# Fitting a minibinder to a cyclophilin-like domain

An arginine rises from a strand of the target, offering a positive tip, hydrogen-bond donors and a long stem that other side chains can lean on. It belongs to a cyclophilin TM1367-like domain-containing protein from the Asgard group, and the partner is a minibinder of 66 residues.

Target sequence: MIGVNYHIKMIIPNKGEINAELIRIKAPQLTEQLVRILPLNTRAIRRGNIFLIPINQTFGIEKPIKKVKKSDLVYDPKSQAILIILENTELDFRVAQIGTVVKNLELIQKLKTTVGVRIESLNQ

Starting binder sequence: MPAYGLSLEDIVRELRRRRIGDREFLPFLAELKRRGIVRTEEAEWAVIEAYVEAENRILDRLFPDR

Predicted structure:
């Protein structure tokens, strides 16, 4: 681990892995809290142009936004979930940007079903 | 036969019968872990995958061409 950010992977059994970078300057407390609950086994659910990953954690949000871009990784406090944004859009609700998908976004763009997912920290 | 109320598959079926939504599933799973019903990583994955399969079966029935 060389940079100032955390790296995580999201493993979808029998389908592959997605890598994401948590960008601490955007949500310093939230990214630290997220890493502390990993590893986590959960589901990823397709909802229109987002994938919703429930984490069952109530985190406070800083610097809430509604305009999001493809590949953004955001936290939605109302659903207690991480969302992966699949297309640029403006949400009807406020989220906290926490990072971005850096590898293999196309894997989940093609998924039309709910899948199991394991989220892990990447170690150096 | 109703003699099997303790299996993990029965528990997930009951979860689906009660229409537990996205926000309720992980708290339910955590409760199973607290009660010692789910004690291993394999058991946890079995519950997750059973719920995923049930959810996808419903979607396949509603949207058979997907």
């Amino acid at each position: 681990m060389i940079g100032v950010n955390y790296h995580i992977k999201m493993i979808i059994p029998n389908k592959g892995e997605i890598n994401a970078e948590l960008i601490r300057i955007k949500a310093p407390q939230l990214t630290e809290q997220l890493v502390r609950i990993l590893p986590l086994n959960t589901r990823a659910i397709r909802r229109g142009n987002i994938f919703l990953i429930p984490i069952n954690q109530t985190f406070g949000i800083e610097k809430p936004i509604k305009k999001v871009k493809k590949s953004d990784l955001v936290y939605d406090p109302k659903s207690q979930a991480i969302l992966i944004i699949l297309e640029n859009t403006e949400l009807d609700f406020r989220v906290a940007q926490i990072g971005t998908v850096v590898k293999n976004l196309e894997l989940i763009q093609k998924l039309k079903t709910t899948v199991g997912v394991r989220i892990e920290s990447l170690n150096q | 036969m109703p003699a099997y109320g303790l299996s993990l598959e029965d528990i997930v079926r009951e979860l689906r019968r009660r229409r537990i939504g996205d926000r309720e599933f992980l708290p339910f799973l955590a409760e199973l872990k607290r009660r010692g019903i789910v004690r291993t990583e394999e058991a946890e994955w079995a519950v997750i995958e059973a719920y995923v399969e049930a959810e996808n079966r419903i979607l396949d029935r509603l949207f058979p061409d997907r």

All structures and shifts in binding here come from computation, with nothing measured at the bench. The arginine is target R43. Each mutant is built from, and compared with, the best design so far, called the baseline.

## Helix 3 and the loop before helix 2

Q: The starting binder has no reliable placement on the target, so its E44, on helix 3, has no assignable contacts. What does E44L do?

A: Predicted binding is about the same, and the baseline stays. The leucine rests against target N41, but a nonpolar contact here seems insufficient by itself.

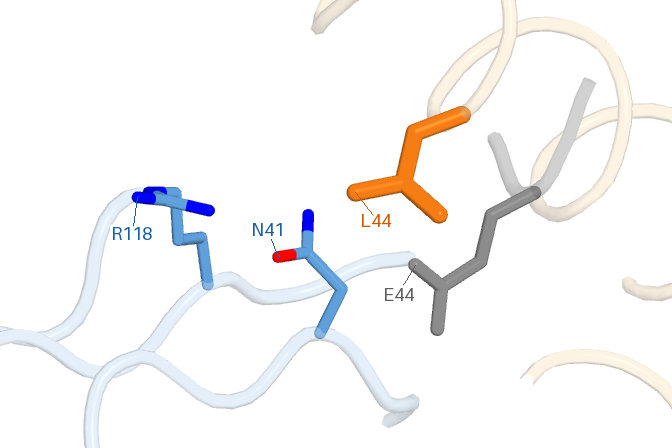
E44L near target N41 and R118, with the old side chain gray, the new one orange and target residues blue. Dashes in these pictures mark polar contacts in a single prediction; the text goes by what most predictions agree on, which may be fewer bonds.

Q: Binder R23, in the loop before helix 2, likewise has no known partner. What comes of R23S?

A: There is little change in predicted binding, so the substitution is not kept. The small serine only grazes target N56.

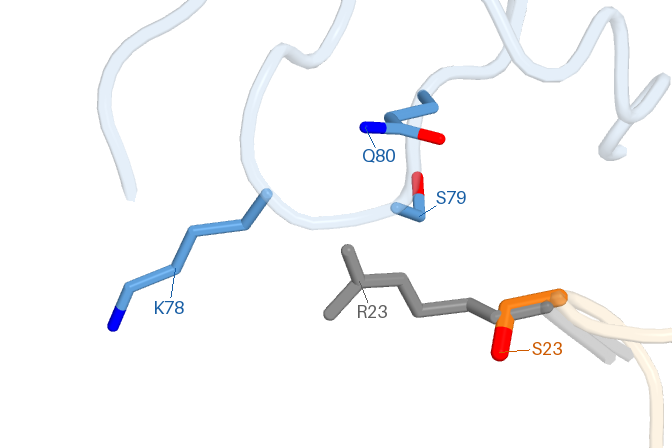
R23S with target K78, S79 and Q80.

Q: Binder Y51 is a large aromatic residue on helix 3, also without defined contacts. What about Y51A?

A: Predicted binding is far stronger, and this mutant becomes the baseline. The alanine makes only glancing contact with target R43, so the gain probably comes from what is removed: the tyrosine ring may keep the helix from settling against the target.

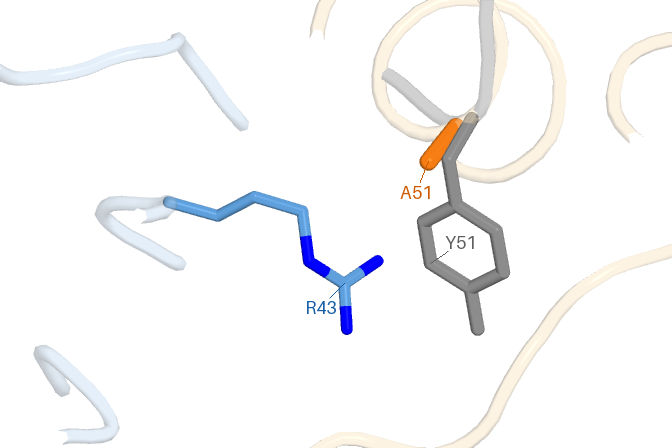
Y51A beside target R43.

## Helices 2 and 3 and the loop's edge

Q: Binder L26, on helix 2, nestles among target T42, P54, I55 and N56. How does L26N fare?

A: The mutant is predicted to bind more weakly and is dropped. Asparagine retains only the contact with target N56. Though close to leucine in size, it is polar, which likely suits the proline and isoleucine of this patch less well.

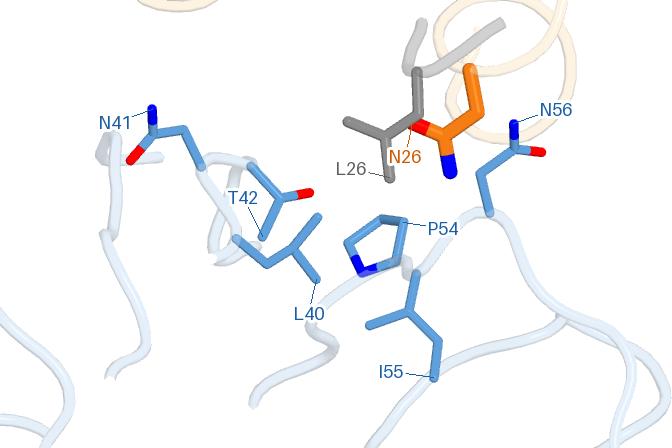
L26N among target T42, P54, I55, N56 and their neighbors.

Q: Binder P27, on helix 2, touches target N56, while binder W45, on helix 3, lies against target P13, N41, G116 and V117. What follows from P27A with W45F?

A: Predicted binding is much weaker, and the baseline stands. The binder no longer has a dependable position. Losing proline's rigidity or tryptophan's broad ring could be responsible, but this pair cannot tell us which.

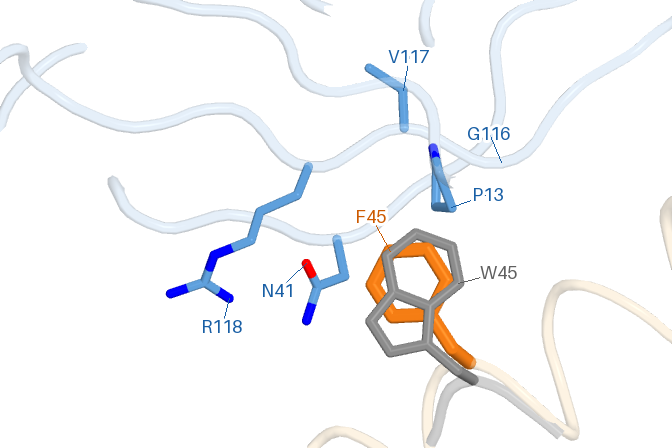
W45F with target P13, N41, G116, V117 and R118.

Q: In the present baseline, binder R23 leans on target S79. What happens with R23A?

A: Predicted binding hardly moves, and the arginine stays. Alanine has no lasting contact with the target, which suggests that the touch on S79 contributes little.

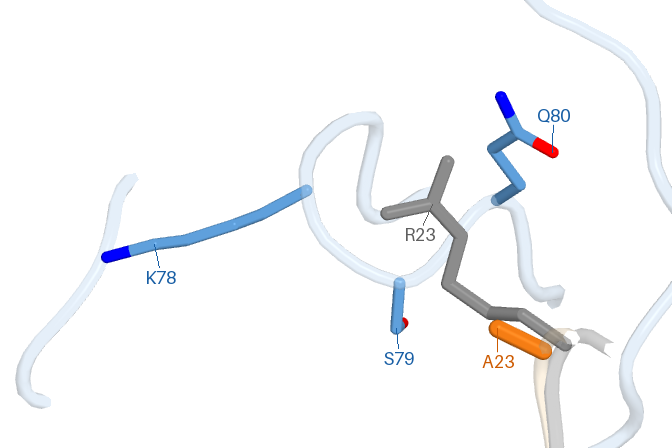
R23A near target K78, S79 and Q80.

## Helix 3 along the target's strands

Q: Binder I48 sits against target N41. What is the effect of I48K?

A: Binding is predicted to be far weaker, so isoleucine is retained. The mutant cannot be placed with confidence. A likely reason is that lysine brings a charge into a close-fitting region where water cannot easily reach it.

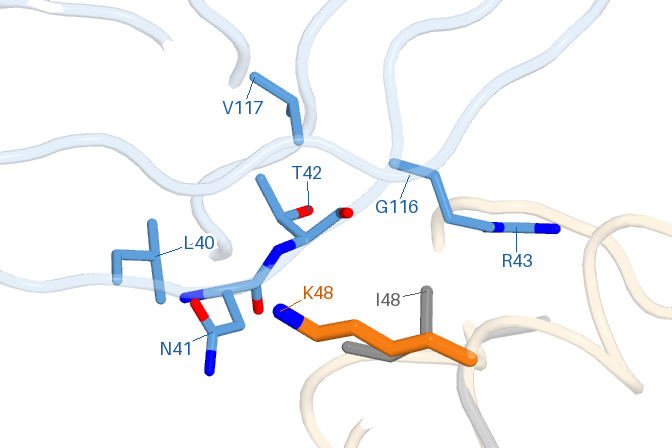
I48K laid onto the baseline pose, near target N41, T42, R43, G116 and V117.

Q: Binder R23 touches target S79, and binder V52, on helix 3, meets target R43, T114 and V115. What do R23Q and V52Y do together?

A: They make predicted binding much weaker, and neither is kept. Q23 still touches target S79 and hydrogen-bonds to the backbone of target K78, while Y52 contacts target T114, V115 and G116, leaving R43. Since position 23 tolerates serine and alanine, the bulky tyrosine is the likelier cause, although it is not tested alone.

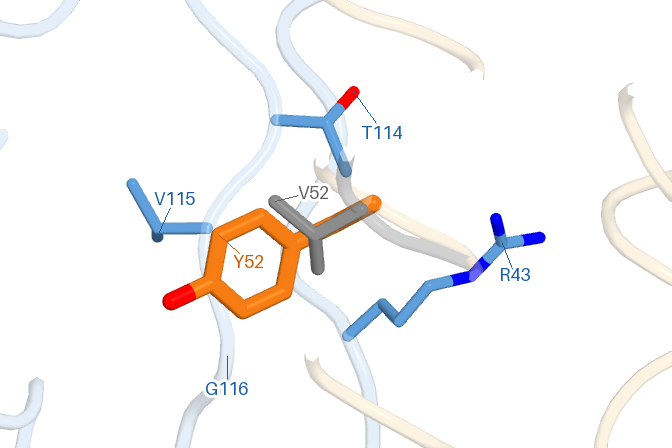
V52Y with target R43, T114, V115 and G116.

Q: The binder's own N56, on helix 3, touches target T113 and T114 and hydrogen-bonds to the T114 backbone. Where does N56L lead?

A: It leads to far weaker predicted binding, and the baseline holds. No trustworthy pose emerges. Leucine's side chain cannot hydrogen-bond, so it plausibly leaves a target backbone group without its partner.

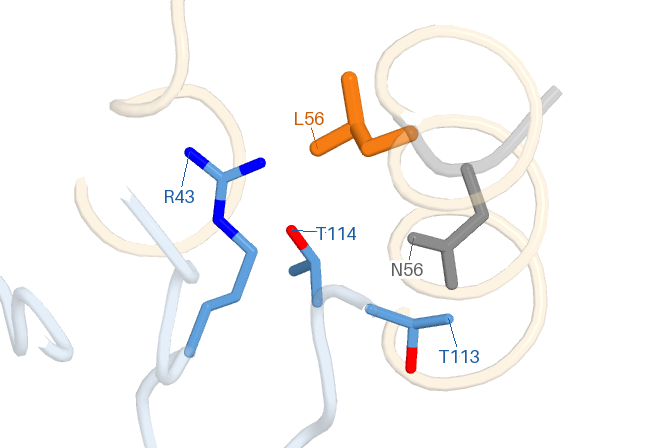
N56L laid onto the baseline pose, with target R43, T113 and T114.

Q: Binder R17, on helix 1, has no persistent target contact. Binder E41, on helix 3, hydrogen-bonds to target N41 and forms a salt bridge with target R118. What about R17E with E41Q?

A: Predicted binding is stronger, and both substitutions join Y51A in the baseline. Q41 keeps the hydrogen bond but gives up the salt bridge, and E17 has no regular partner either. These contacts do not explain the gain, and neither substitution can be credited alone.

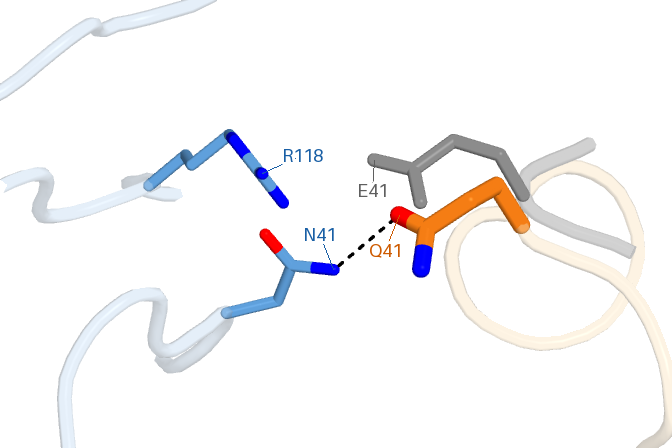
E41Q beside target N41 and R118.

## Helix 2, its loop and the adjoining face of helix 3

Q: Binder L26 fills the patch at target T42, P54, I55 and N56, and binder V52 meets target R43, T114 and V115. How does L26K with V52S turn out?

A: Predicted binding weakens sharply, so both are discarded. The binder has no well-defined placement. Two nonpolar contacts become charged or polar at once, and either change could account for the loss.

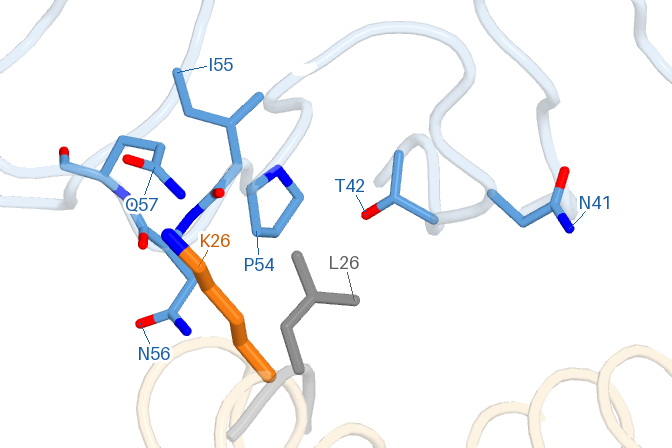
L26K laid onto the baseline pose, among target T42, P54, I55 and N56.

Q: Binder F25, on helix 2, lies against target R43. What does F25M bring?

A: It brings stronger predicted binding, and M25 enters the baseline. Methionine touches target T42 as well as R43, although binder E44 loses a hydrogen bond to target N41. The flexible chain may follow the strand's surface better than a rigid ring does.

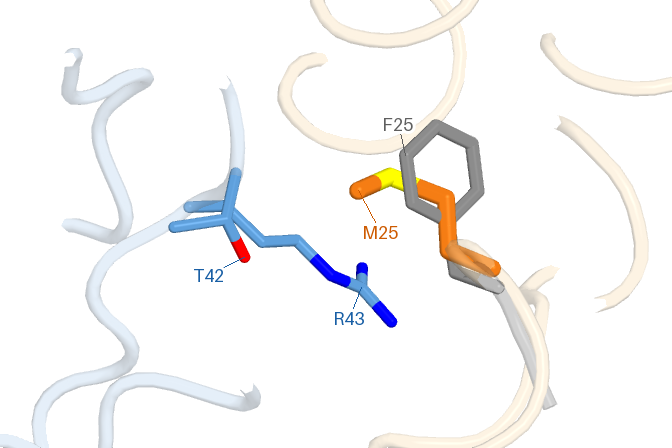
F25M against target T42 and R43.

Q: Binder I20, in the loop, hydrogen-bonds to target R43 through its backbone. What would you expect from I20E?

A: Predicted binding is far weaker, and isoleucine stays. E20 has no stable contact, and binder G21 also loses its backbone bond to R43. Binder D22 leaves target I45, and binder R19 moves away from target R47. New hydrogen bonds, from the D22 backbone to R43 and from binder E44 to target N41, do not compensate. The isoleucine may shape the loop so that its backbone faces the arginine.

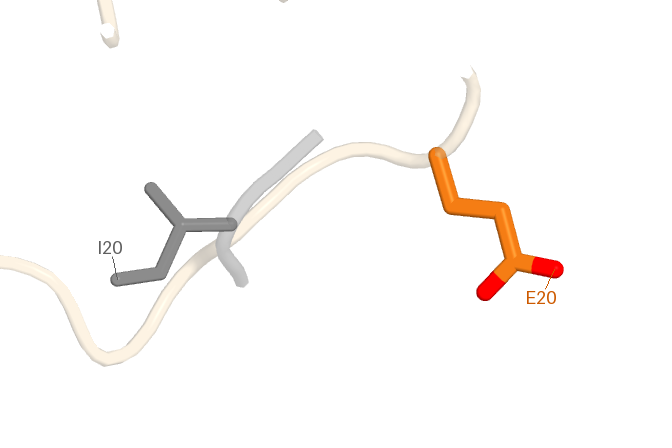
I20E, with the baseline binder laid onto the mutant's pose.

Q: Binder D22 touches target I45 and forms a salt bridge with target R47, while binder P27 rests on target N56. What results from D22W with P27S?

A: The pair is predicted to bind much more weakly and is set aside. No reliable pose remains. Tryptophan cannot supply the salt bridge, and serine may loosen helix 2, but their shares are unknown.

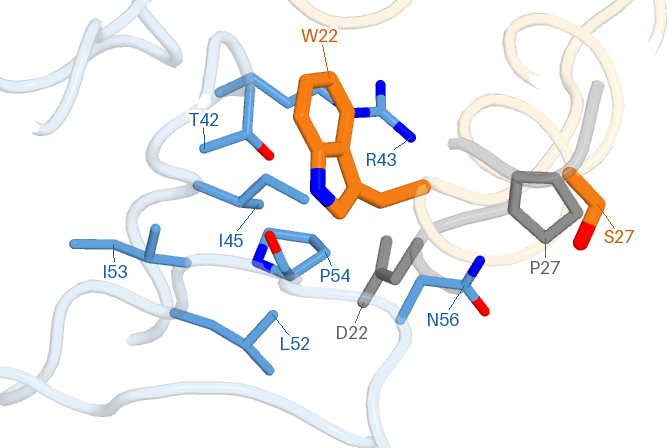
D22W and P27S laid onto the baseline pose, with target R43, I45, R47, P54 and N56.

Q: Binder M25 contacts target T42 and R43, and binder W45 covers target P13, N41, G116 and V117. What happens with M25F and W45F?

A: Much weaker binding is predicted, leaving the baseline as it is. F25 touches only R43, while F45 keeps the tryptophan's partners. Binder D22 gains a salt bridge with R43 and binder E44 a hydrogen bond to N41, but binder R23 loses its bond to the target K78 backbone. Undoing F25M should cost something, and the size of the drop suggests that the smaller ring at 45 adds to it.

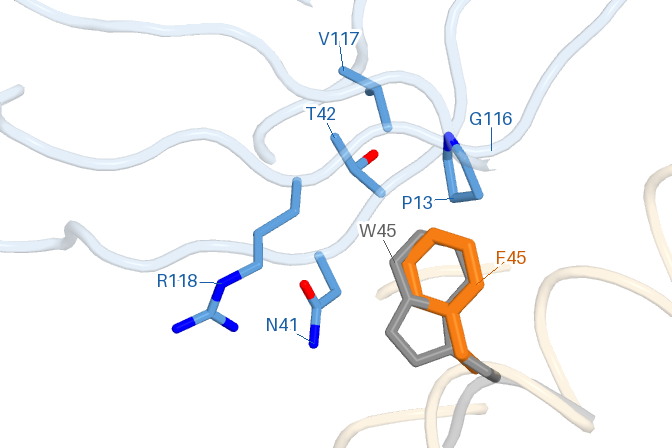
W45F among target P13, N41, T42, G116, V117 and R118.

Q: With binder M25 still spanning target T42 and R43, how does M25V do on its own?

A: Predicted binding becomes far weaker, so methionine remains. Valine touches only R43. The backbone bond from binder G21 to R43 gives way to one from binder D22, and binder N56 loses contact with target T113. Both valine and phenylalanine miss T42, suggesting that this position needs length and flexibility together.

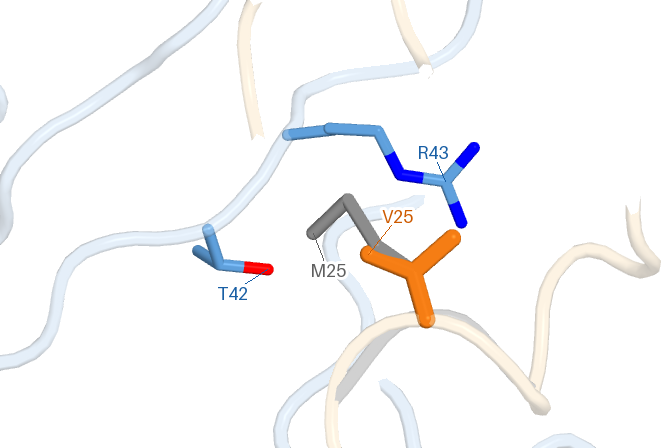
M25V beside target T42 and R43.

## Helix 3 beside target T114

Q: Binder N56 touches target T113 and T114 and bonds to the T114 backbone. What does the similarly shaped aspartate do in N56D?

A: Predicted binding is weaker, and asparagine is kept. D56 preserves the hydrogen bond and the T113 contact but no longer fits against T114. A charged group probably pays more than a neutral amide for shedding water here.

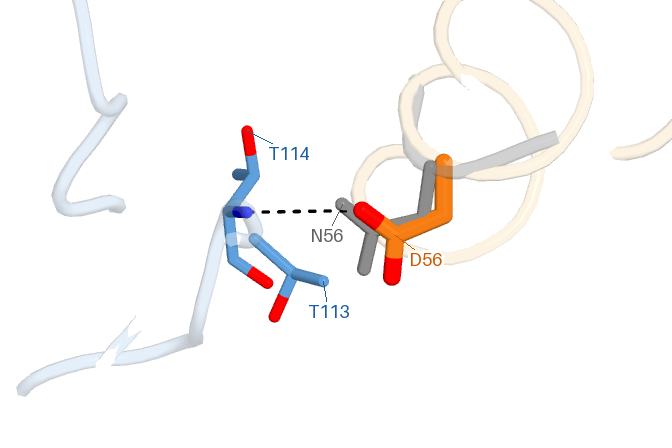
N56D with target T113 and T114.

Q: Next door, binder E55 rests on target T114. What comes of E55G?

A: The prediction is for weaker binding, so the baseline is unchanged. Glycine makes no sustained contact, though binder D22 gains a backbone bond to target R43. The cost may reflect both the missing side chain and glycine's tendency to destabilize helices.

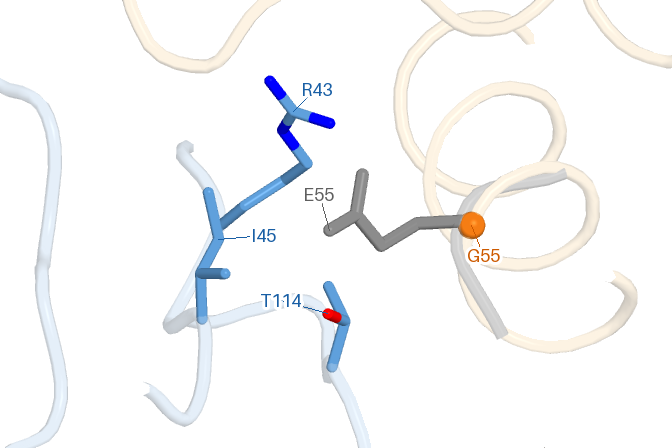
E55G with target R43, I45 and T114.

## The interface as a whole

The best design carries R17E, F25M, E41Q and Y51A. It is predicted to bind far more strongly than the start, with a confidently modelled interface.

Final binder sequence: MPAYGLSLEDIVRELRERRIGDREMLPFLAELKRRGIVRTQEAEWAVIEAAVEAENRILDRLFPDR

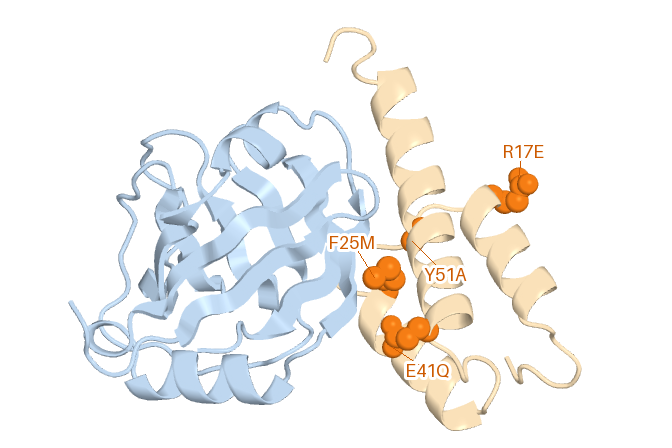
The final complex, with the target pale blue, the binder pale orange and side chains that differ from the start as orange spheres.

Around target R43, the predictions favor backbone hydrogen bonds from binder I20 and G21, a flexible methionine at binder position 25 and a small alanine at 51. Nearby, binder D22 pairs with target R47 and binder P27 touches target N56, though neither is tested alone.

They also favor nonpolar side chains on the helices: binder L26 at target P54 and I55, binder W45 over target P13, G116 and V117, binder I48 against target N41, and binder V52 beside target T114 and V115. The evidence for W45 and V52 comes only from paired substitutions. At target T114, the preference is for a neutral, hydrogen-bonding amide at binder position 56, with E55 alongside. Binder position 23 appears tolerant, while E17 and Q41 are supported only as a pair.

To preserve predicted binding, avoid polar or charged replacements at binder positions 26 and 48, glutamate at 20, valine at 25, glycine at 55, leucine or aspartate at 56, and a bulky ring at 51 or, probably, 52.